# Substitutions in an antibody against biotin carboxyl carrier protein

The starting design is an antibody Fv that sits across strands and loops of its target, the biotin carboxyl carrier protein of acetyl-CoA carboxylase.

Starting design: VH: QITLKESGPTLVKPTQTLTLTCTFSGFSKKSSGGPMSWIRQPPGKALEWLASIYRGDITLYNPSLKSRLTVTKDTSKNQVVLTMTNMDPVDTATYYCAREYAARLAYWGQGTLVTVSS VL: DIQMTQSPSSLSTSVGDRVTITCRASQDIDDYLAWYQQKPGKAPKLLIYDATALQSGVASRFSGSGSGTDFTFTISSLQPEDVATYFCQQYYSDADTFGQGTKLEIK

Target: MTEIQSPLPGTFYQKPSPEEPPFKSEGDAVTLGDVIGLVEVMKTFIQVQAEADGIFVKYVAEDASPIMAGDVLAEMK

Co-folded model of the target and the binder:
Amino acid sequence: MTEIQSPLPGTFYQKPSPEEPPFKSEGDAVTLGDVIGLVEVMKTFIQVQAEADGIFVKYVAEDASPIMAGDVLAEMK
Amino acid sequence: QITLKESGPTLVKPTQTLTLTCTFSGFSKKSSGGPMSWIRQPPGKALEWLASIYRGDITLYNPSLKSRLTVTKDTSKNQVVLTMTNMDPVDTATYYCAREYAARLAYWGQGTLVTVSS
Amino acid sequence: DIQMTQSPSSLSTSVGDRVTITCRASQDIDDYLAWYQQKPGKAPKLLIYDATALQSGVASRFSGSGSGTDFTFTISSLQPEDVATYFCQQYYSDADTFGQGTKLEIK
């Protein structure tokens, strides 16, 4: 079980847009560099990318919600 | 069913301070802390971003208007409040609140027209 | 800040015609560009995000293309309900900026 943590405080997004599906769903294959979500820091945002290959388990952080640096965003295995 | 609604005076005299309230609903308790923005549109003109407020009450302001703007948020009341000082007839516009999603303005209120006149 | 130059400022065309509207950014904004539709007396509605991605529930006749500095919005076959003003928005920088809008009418 690998935790994907936020690099910065901000607002976390599981989806590219509120009416789209999440970047990953349970059981999806994950390849190094895959986008898992977005962290918005004020008007600037960054892609949260997978640092290893694996299988996506679940999101831990809620969509469109504030997060702190080091907060767990998602789990994979 | 996310909704946003702007409320406040529709007529303000020059030099007065405008206070507008955005009341929003349809977000979870956590996501109610997400980013909110104020935008205005003078009649027949382009949209102008005024301010955005983020977690921890961190606020960005349009640099050209920064000295006149204050934005506060009360998450317990689901409200964001805009205060704009020293109003002038050129500030006549429709004022919108909006909710950001990844920096895009995904949800908008209906707007409220504020006229600045003697 | 990043200036968005939108053209044309107004356009009058017939039902069924292809409509093309452009935005040019004063610097490279990658694909951080959205297109909005605003009908008279209404708030803007998001149509396209990330330059090319169609928002769910938006008609397929709407499309966006481009990256970097030059962006295009297209309506493949104009319908009566498409009468509106259309705006681009960049969200590459801290300070949002919008194009001045294109007012679309049917002649």

The third heavy-chain loop lies against the target's Tyr13, Pro18 and Glu40, while the second meets its Met42–Lys43 turn. The light chain reaches that turn too, along with the target's Phe45 and Pro16–Glu20 loop.

All structures and effects on binding here are computed predictions, not measurements. Numbering runs sequentially along each chain, and residues without a heavy-chain or light-chain label belong to the target.

## Aspartate in place of heavy-chain Tyr54, asparagine in place of light-chain Asp94

Heavy-chain Tyr54 rests on Met42, and light-chain Asp94 grazes Lys43. How does binding shift, if at all, with aspartate and asparagine in their respective places?

Predicted binding shifts sharply upward, and both substitutions are kept. Each new residue only brushes the target, but heavy-chain Ser52 now packs against Lys43, and the backbone of heavy-chain Ala102 hydrogen-bonds to Glu40. The turn may settle in more snugly, though neither substitution can be credited alone.

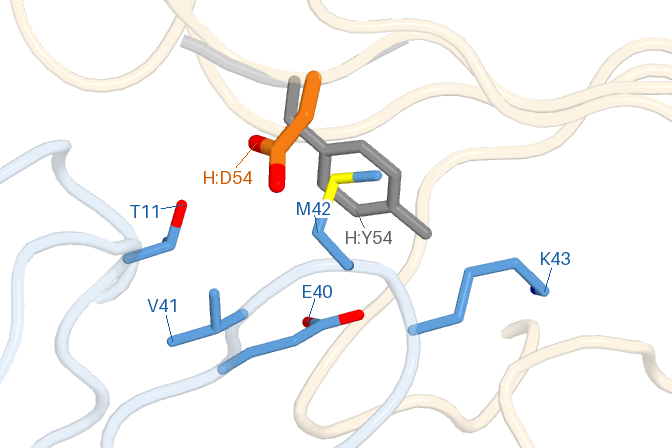
Aspartate (orange) in place of heavy-chain Tyr54 (gray), with the target's Thr11, Val41, Met42 and Lys43 in blue. These views use one predicted model apiece and draw its polar contacts as dashes; the discussion ignores those that don't recur across predictions.

## Isoleucine in place of heavy-chain Leu60

Heavy-chain Leu60 lies against Met42 and Lys43. True or false: relative to the best design so far, isoleucine here would favor binding?

True, as modelled, and it is carried forward. Isoleucine touches the same residues, while heavy-chain Glu100 gains packing against Lys43. Its earlier branch point may fit the turn better.

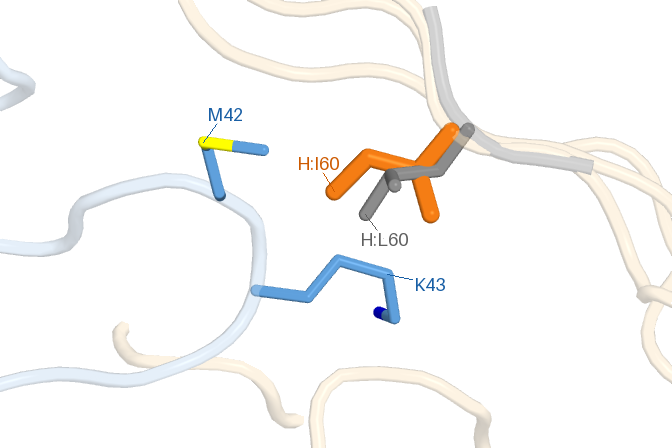
Isoleucine in place of heavy-chain Leu60, beside Met42 and Lys43.

## Asparagine in place of light-chain Ser56

Light-chain Ser56 touches Glu19 and hydrogen-bonds to Glu20. Does the asparagine variant bind more tightly or more loosely than the best design so far?

Neither; it is predicted to bind about as well, so serine stays. Asparagine trades a hydrogen bond to Glu20 for one to the Glu19 backbone, apparently an even exchange.

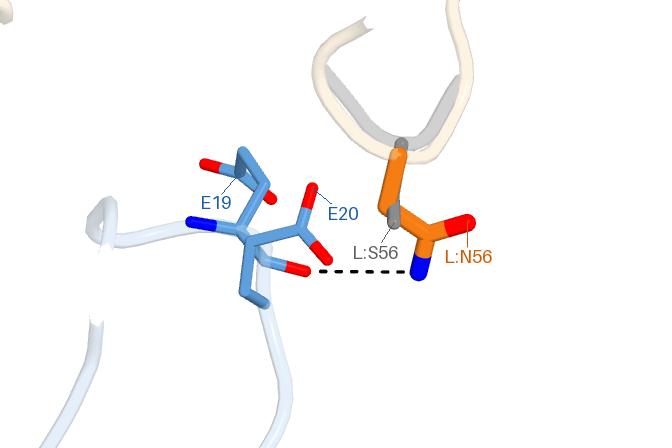
Asparagine in place of light-chain Ser56, beside Glu19 and Glu20.

## Histidine in place of heavy-chain Tyr101

Heavy-chain Tyr101 nestles among Tyr13, Lys15, Ser17, Pro18, Asp63 and Ala64, hydrogen-bonding to Asp63 and the Lys15 backbone. Which way, if either, does histidine move binding?

Downward, by prediction, so tyrosine stays. Histidine loses Asp63 and Ala64 while keeping the other partners, probably because its shorter side chain cannot span the site.

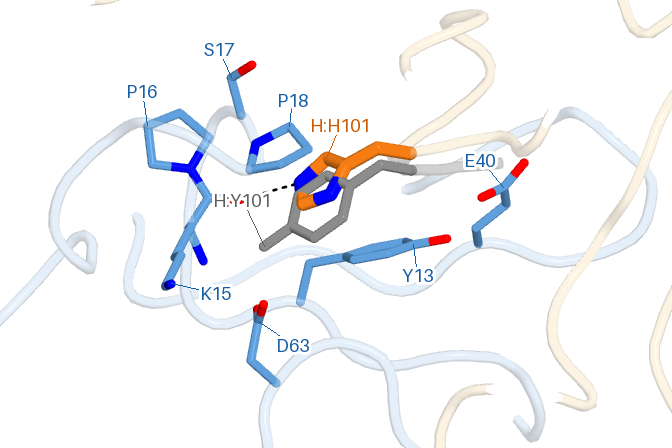
Histidine in place of heavy-chain Tyr101, with Tyr13, Lys15, Pro18 and Asp63.

## Asparagine in place of heavy-chain Glu100, tryptophan in place of light-chain Asp96

Both original residues form salt bridges with Lys43, and heavy-chain Glu100 also sits near the like-charged Glu40. Is it true that this asparagine and tryptophan pair would favor binding?

No; it strongly disfavors predicted binding and is dropped. Asparagine hydrogen-bonds to Glu40 and tryptophan to the Lys43 backbone, but these neutral contacts likely cannot make up for the lost salt bridges.

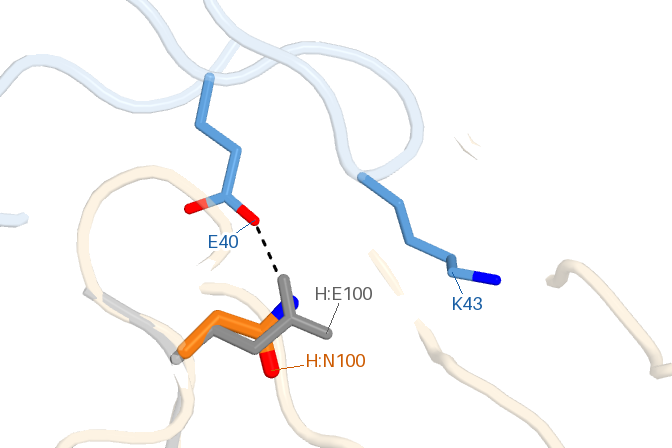
Asparagine in place of heavy-chain Glu100, with Glu40 and Lys43.

## Tyrosine in place of heavy-chain Glu100

Here only heavy-chain Glu100, of the acids paired with Lys43, changes. Is binding tighter or looser with tyrosine?

Much looser in the prediction, so glutamate remains. Tyrosine packs against Lys43 and hydrogen-bonds to it, which suggests that contact cannot replace charge, or that the ring is too bulky.

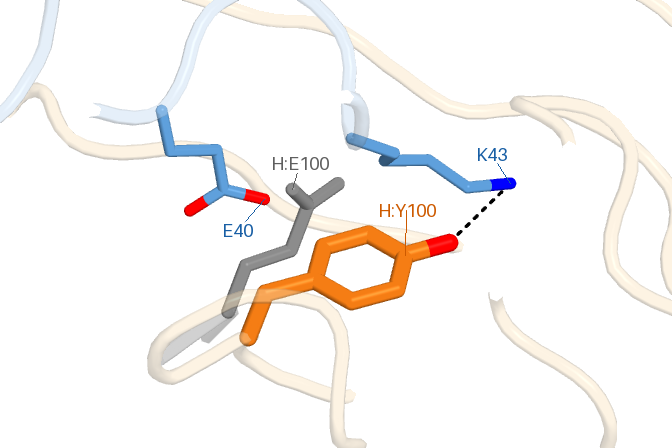
Tyrosine in place of heavy-chain Glu100, with Glu40 and Lys43.

## Aspartate in place of heavy-chain Ala103, tryptophan in place of light-chain Asp96

Heavy-chain Ala103 touches Phe45 and hydrogen-bonds through its backbone to Glu40, while light-chain Asp96 pairs with Lys43. How does binding respond to aspartate and tryptophan, respectively?

Computed binding falls steeply, and neither is kept. The variant cannot be placed reliably on the target. Repulsion from Glu40 and a missing salt bridge could each contribute.

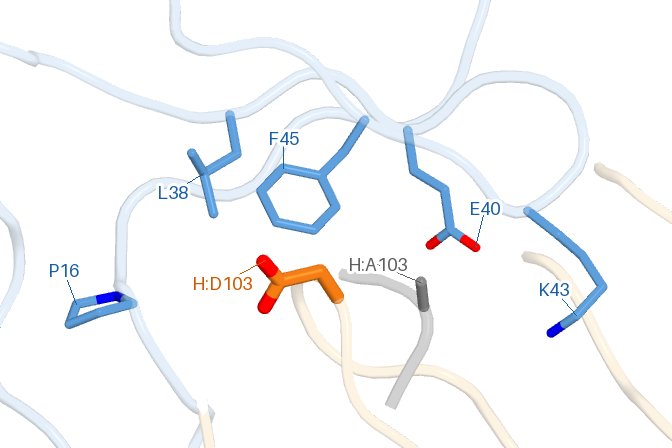
Aspartate in place of heavy-chain Ala103, laid onto the earlier design's pose near Glu40, Lys43 and Phe45.

## Valine in place of light-chain Tyr32

Light-chain Tyr32 leans on Phe45. True or false: valine here would favor binding?

True, according to the prediction, and this becomes the best design so far. Valine still meets Phe45, while heavy-chain Ala103 gives up that ring and gains a backbone hydrogen bond to Lys43. The smaller hydrophobic side chain may give the heavy-chain loop room to settle.

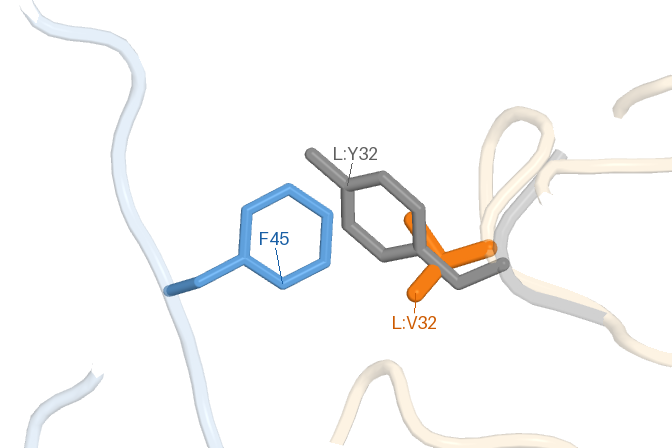
Valine in place of light-chain Tyr32, beside Phe45.

## Glutamate in place of heavy-chain Ala103, threonine in place of light-chain Tyr49

The backbone of heavy-chain Ala103 bonds to Glu40 and Lys43, and light-chain Tyr49, a framework residue, covers Pro16, Ser17 and Glu20. Do glutamate and threonine tighten or loosen binding?

They are predicted to loosen it greatly and are discarded. No dependable pose emerges. An acid near Glu40, the loss of aromatic packing, or both may be responsible.

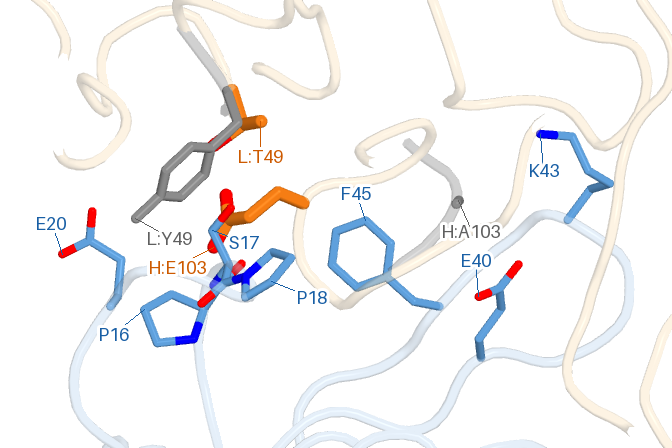
Glutamate in place of heavy-chain Ala103 and threonine in place of light-chain Tyr49, laid onto the earlier design's pose near Pro16, Glu20, Glu40 and Lys43.

## Tyrosine in place of light-chain Gln55

Light-chain Gln55 hydrogen-bonds to Ser17. Does binding shift with tyrosine there?

Modelled binding shifts far downward, so glutamine stays. The ring packs against Ser17 and Pro18 without that bond, and heavy-chain Arg99 and heavy-chain Tyr101 lose hold of Ala64. Its bulk may displace their loop.

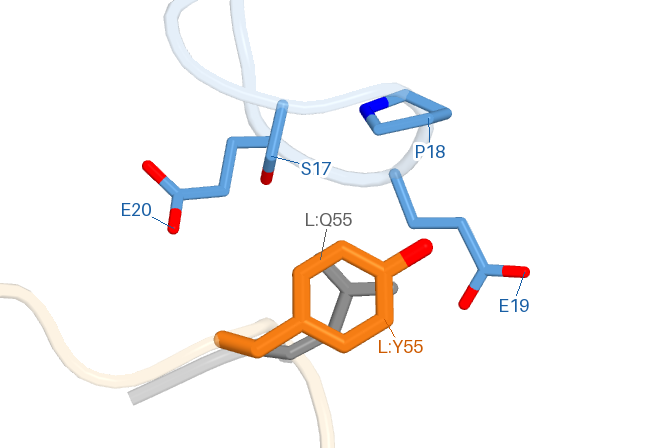
Tyrosine in place of light-chain Gln55, along Ser17 to Glu20.

## Asparagine in place of heavy-chain Lys30

In the best design so far, heavy-chain Lys30 only skims Glu62, Ser65 and Pro66. Is it true that asparagine would favor binding?

No; predicted binding is far weaker, and lysine is retained. There is no trustworthy pose to inspect. Lysine's faint contacts do not explain the drop, though attraction to Glu62 might matter.

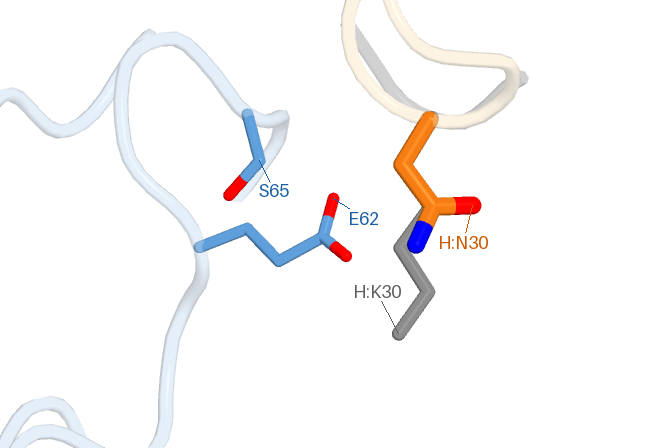
Asparagine in place of heavy-chain Lys30, with Glu62 and Ser65.

## Isoleucine in place of heavy-chain Ala102

Heavy-chain Ala102 touches Tyr13, and its backbone hydrogen-bonds to Tyr13 and Glu40. Would the isoleucine variant hold more tightly or more loosely?

More loosely, as computed, so alanine stays. Isoleucine reaches Tyr13, Pro16, Leu38 and Phe45 but loses both hydrogen bonds, probably by pushing the backbone away.

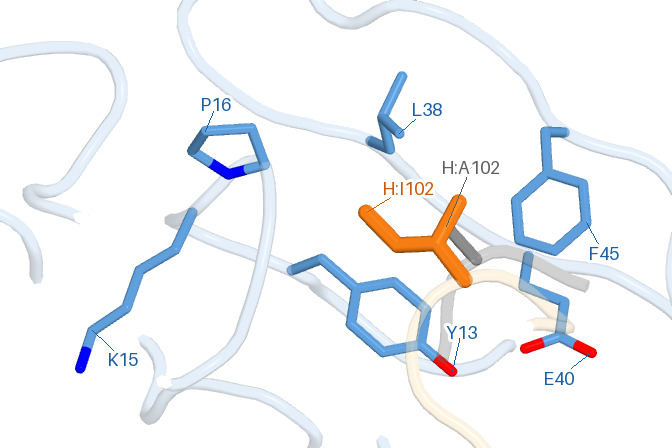
Isoleucine in place of heavy-chain Ala102, among Tyr13, Pro16, Leu38, Glu40 and Phe45.

## Threonine in place of heavy-chain Ser37

Heavy-chain Ser37 scarcely reaches Lys43. What happens to binding with threonine?

It is expected to decline, and serine is kept. Threonine's contact is just as faint, but heavy-chain Glu100 loses packing against Lys43, and its loop loses contacts with Ala64. The added methyl group may crowd that loop.

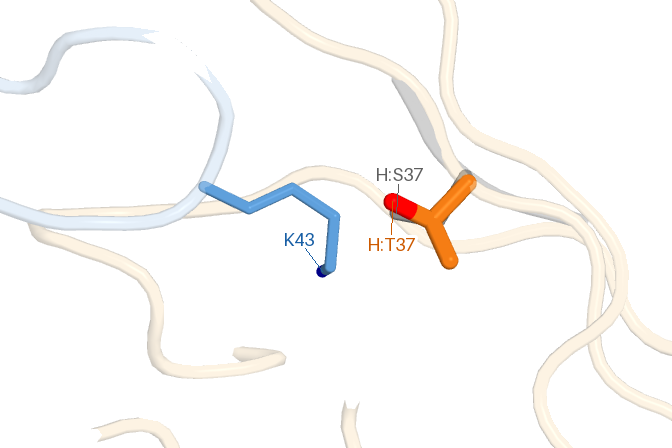
Threonine in place of heavy-chain Ser37, near Lys43.

## Phenylalanine in place of light-chain Tyr49, tryptophan in place of light-chain Asp50

Light-chain Tyr49 lies over Pro16, Ser17 and Glu20, and light-chain Asp50 grazes Phe45. True or false: phenylalanine and tryptophan together would favor binding?

False; they strongly disfavor it in the model and are set aside. Phenylalanine keeps tyrosine's partners and tryptophan meets Pro16, Phe23, Leu38 and Phe45, yet the third heavy-chain loop loses hydrogen bonds to Tyr13 and Ala64. Crowding is plausible, though neither substitution is tested alone.

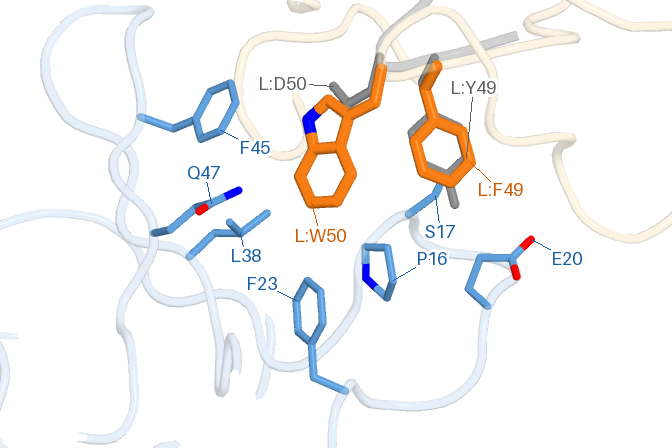
Phenylalanine in place of light-chain Tyr49 and tryptophan in place of light-chain Asp50, with Pro16, Glu20, Phe23, Leu38 and Phe45.

## Glutamine in place of light-chain Asp96

Light-chain Asp96 forms a salt bridge with Lys43. Does glutamine make binding tighter or looser?

Far looser, by prediction, so aspartate stays. The variant finds no convincing pose. Every variant lacking this acid fares much worse, which points to its charge.

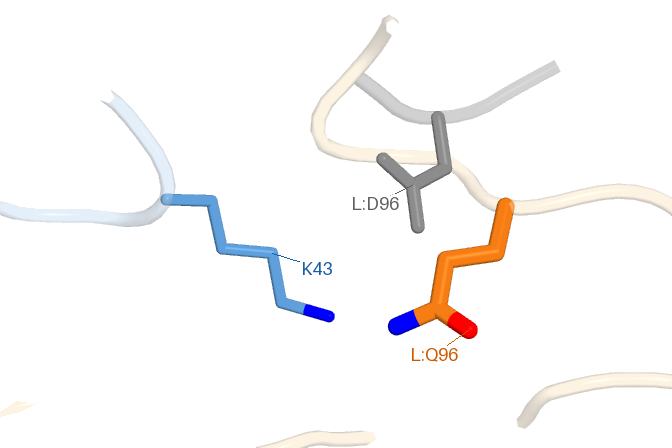
Glutamine in place of light-chain Asp96, near Lys43.

## What does this target want from a binder?

The best design overall is predicted to bind far better than the start. It has aspartate in place of heavy-chain Tyr54, isoleucine in place of heavy-chain Leu60, valine in place of light-chain Tyr32 and asparagine in place of light-chain Asp94.

Final design: VH: QITLKESGPTLVKPTQTLTLTCTFSGFSKKSSGGPMSWIRQPPGKALEWLASIDRGDITIYNPSLKSRLTVTKDTSKNQVVLTMTNMDPVDTATYYCAREYAARLAYWGQGTLVTVSS VL: DIQMTQSPSSLSTSVGDRVTITCRASQDIDDVLAWYQQKPGKAPKLLIYDATALQSGVASRFSGSGSGTDFTFTISSLQPEDVATYFCQQYYSNADTFGQGTKLEIK

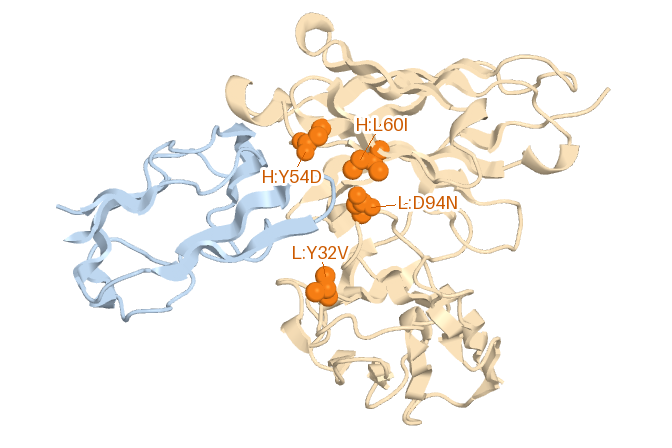
The final complex, with the target pale blue, the binder pale orange and side chains that differ from the start as orange spheres.

The predictions favor acids at heavy-chain 100 and light-chain 96 to pair with Lys43, tyrosine at heavy-chain 101 to reach Asp63, and alanine at heavy-chain 102 so its backbone can bond to Tyr13 and Glu40. Around this core they prefer isoleucine at heavy-chain 60, valine at light-chain 32, and heavy-chain Asp54 together with light-chain Asn94. They also favor keeping heavy-chain Lys30, heavy-chain Ser37 and light-chain Gln55, while light-chain 56 accepts serine or asparagine.

They argue against neutralizing the partners of Lys43 and against bulk that gains packing at the cost of hydrogen bonds. Acids at heavy-chain 103 and changes at light-chain 49 and 50 also look unfavorable, though that evidence comes only from paired substitutions.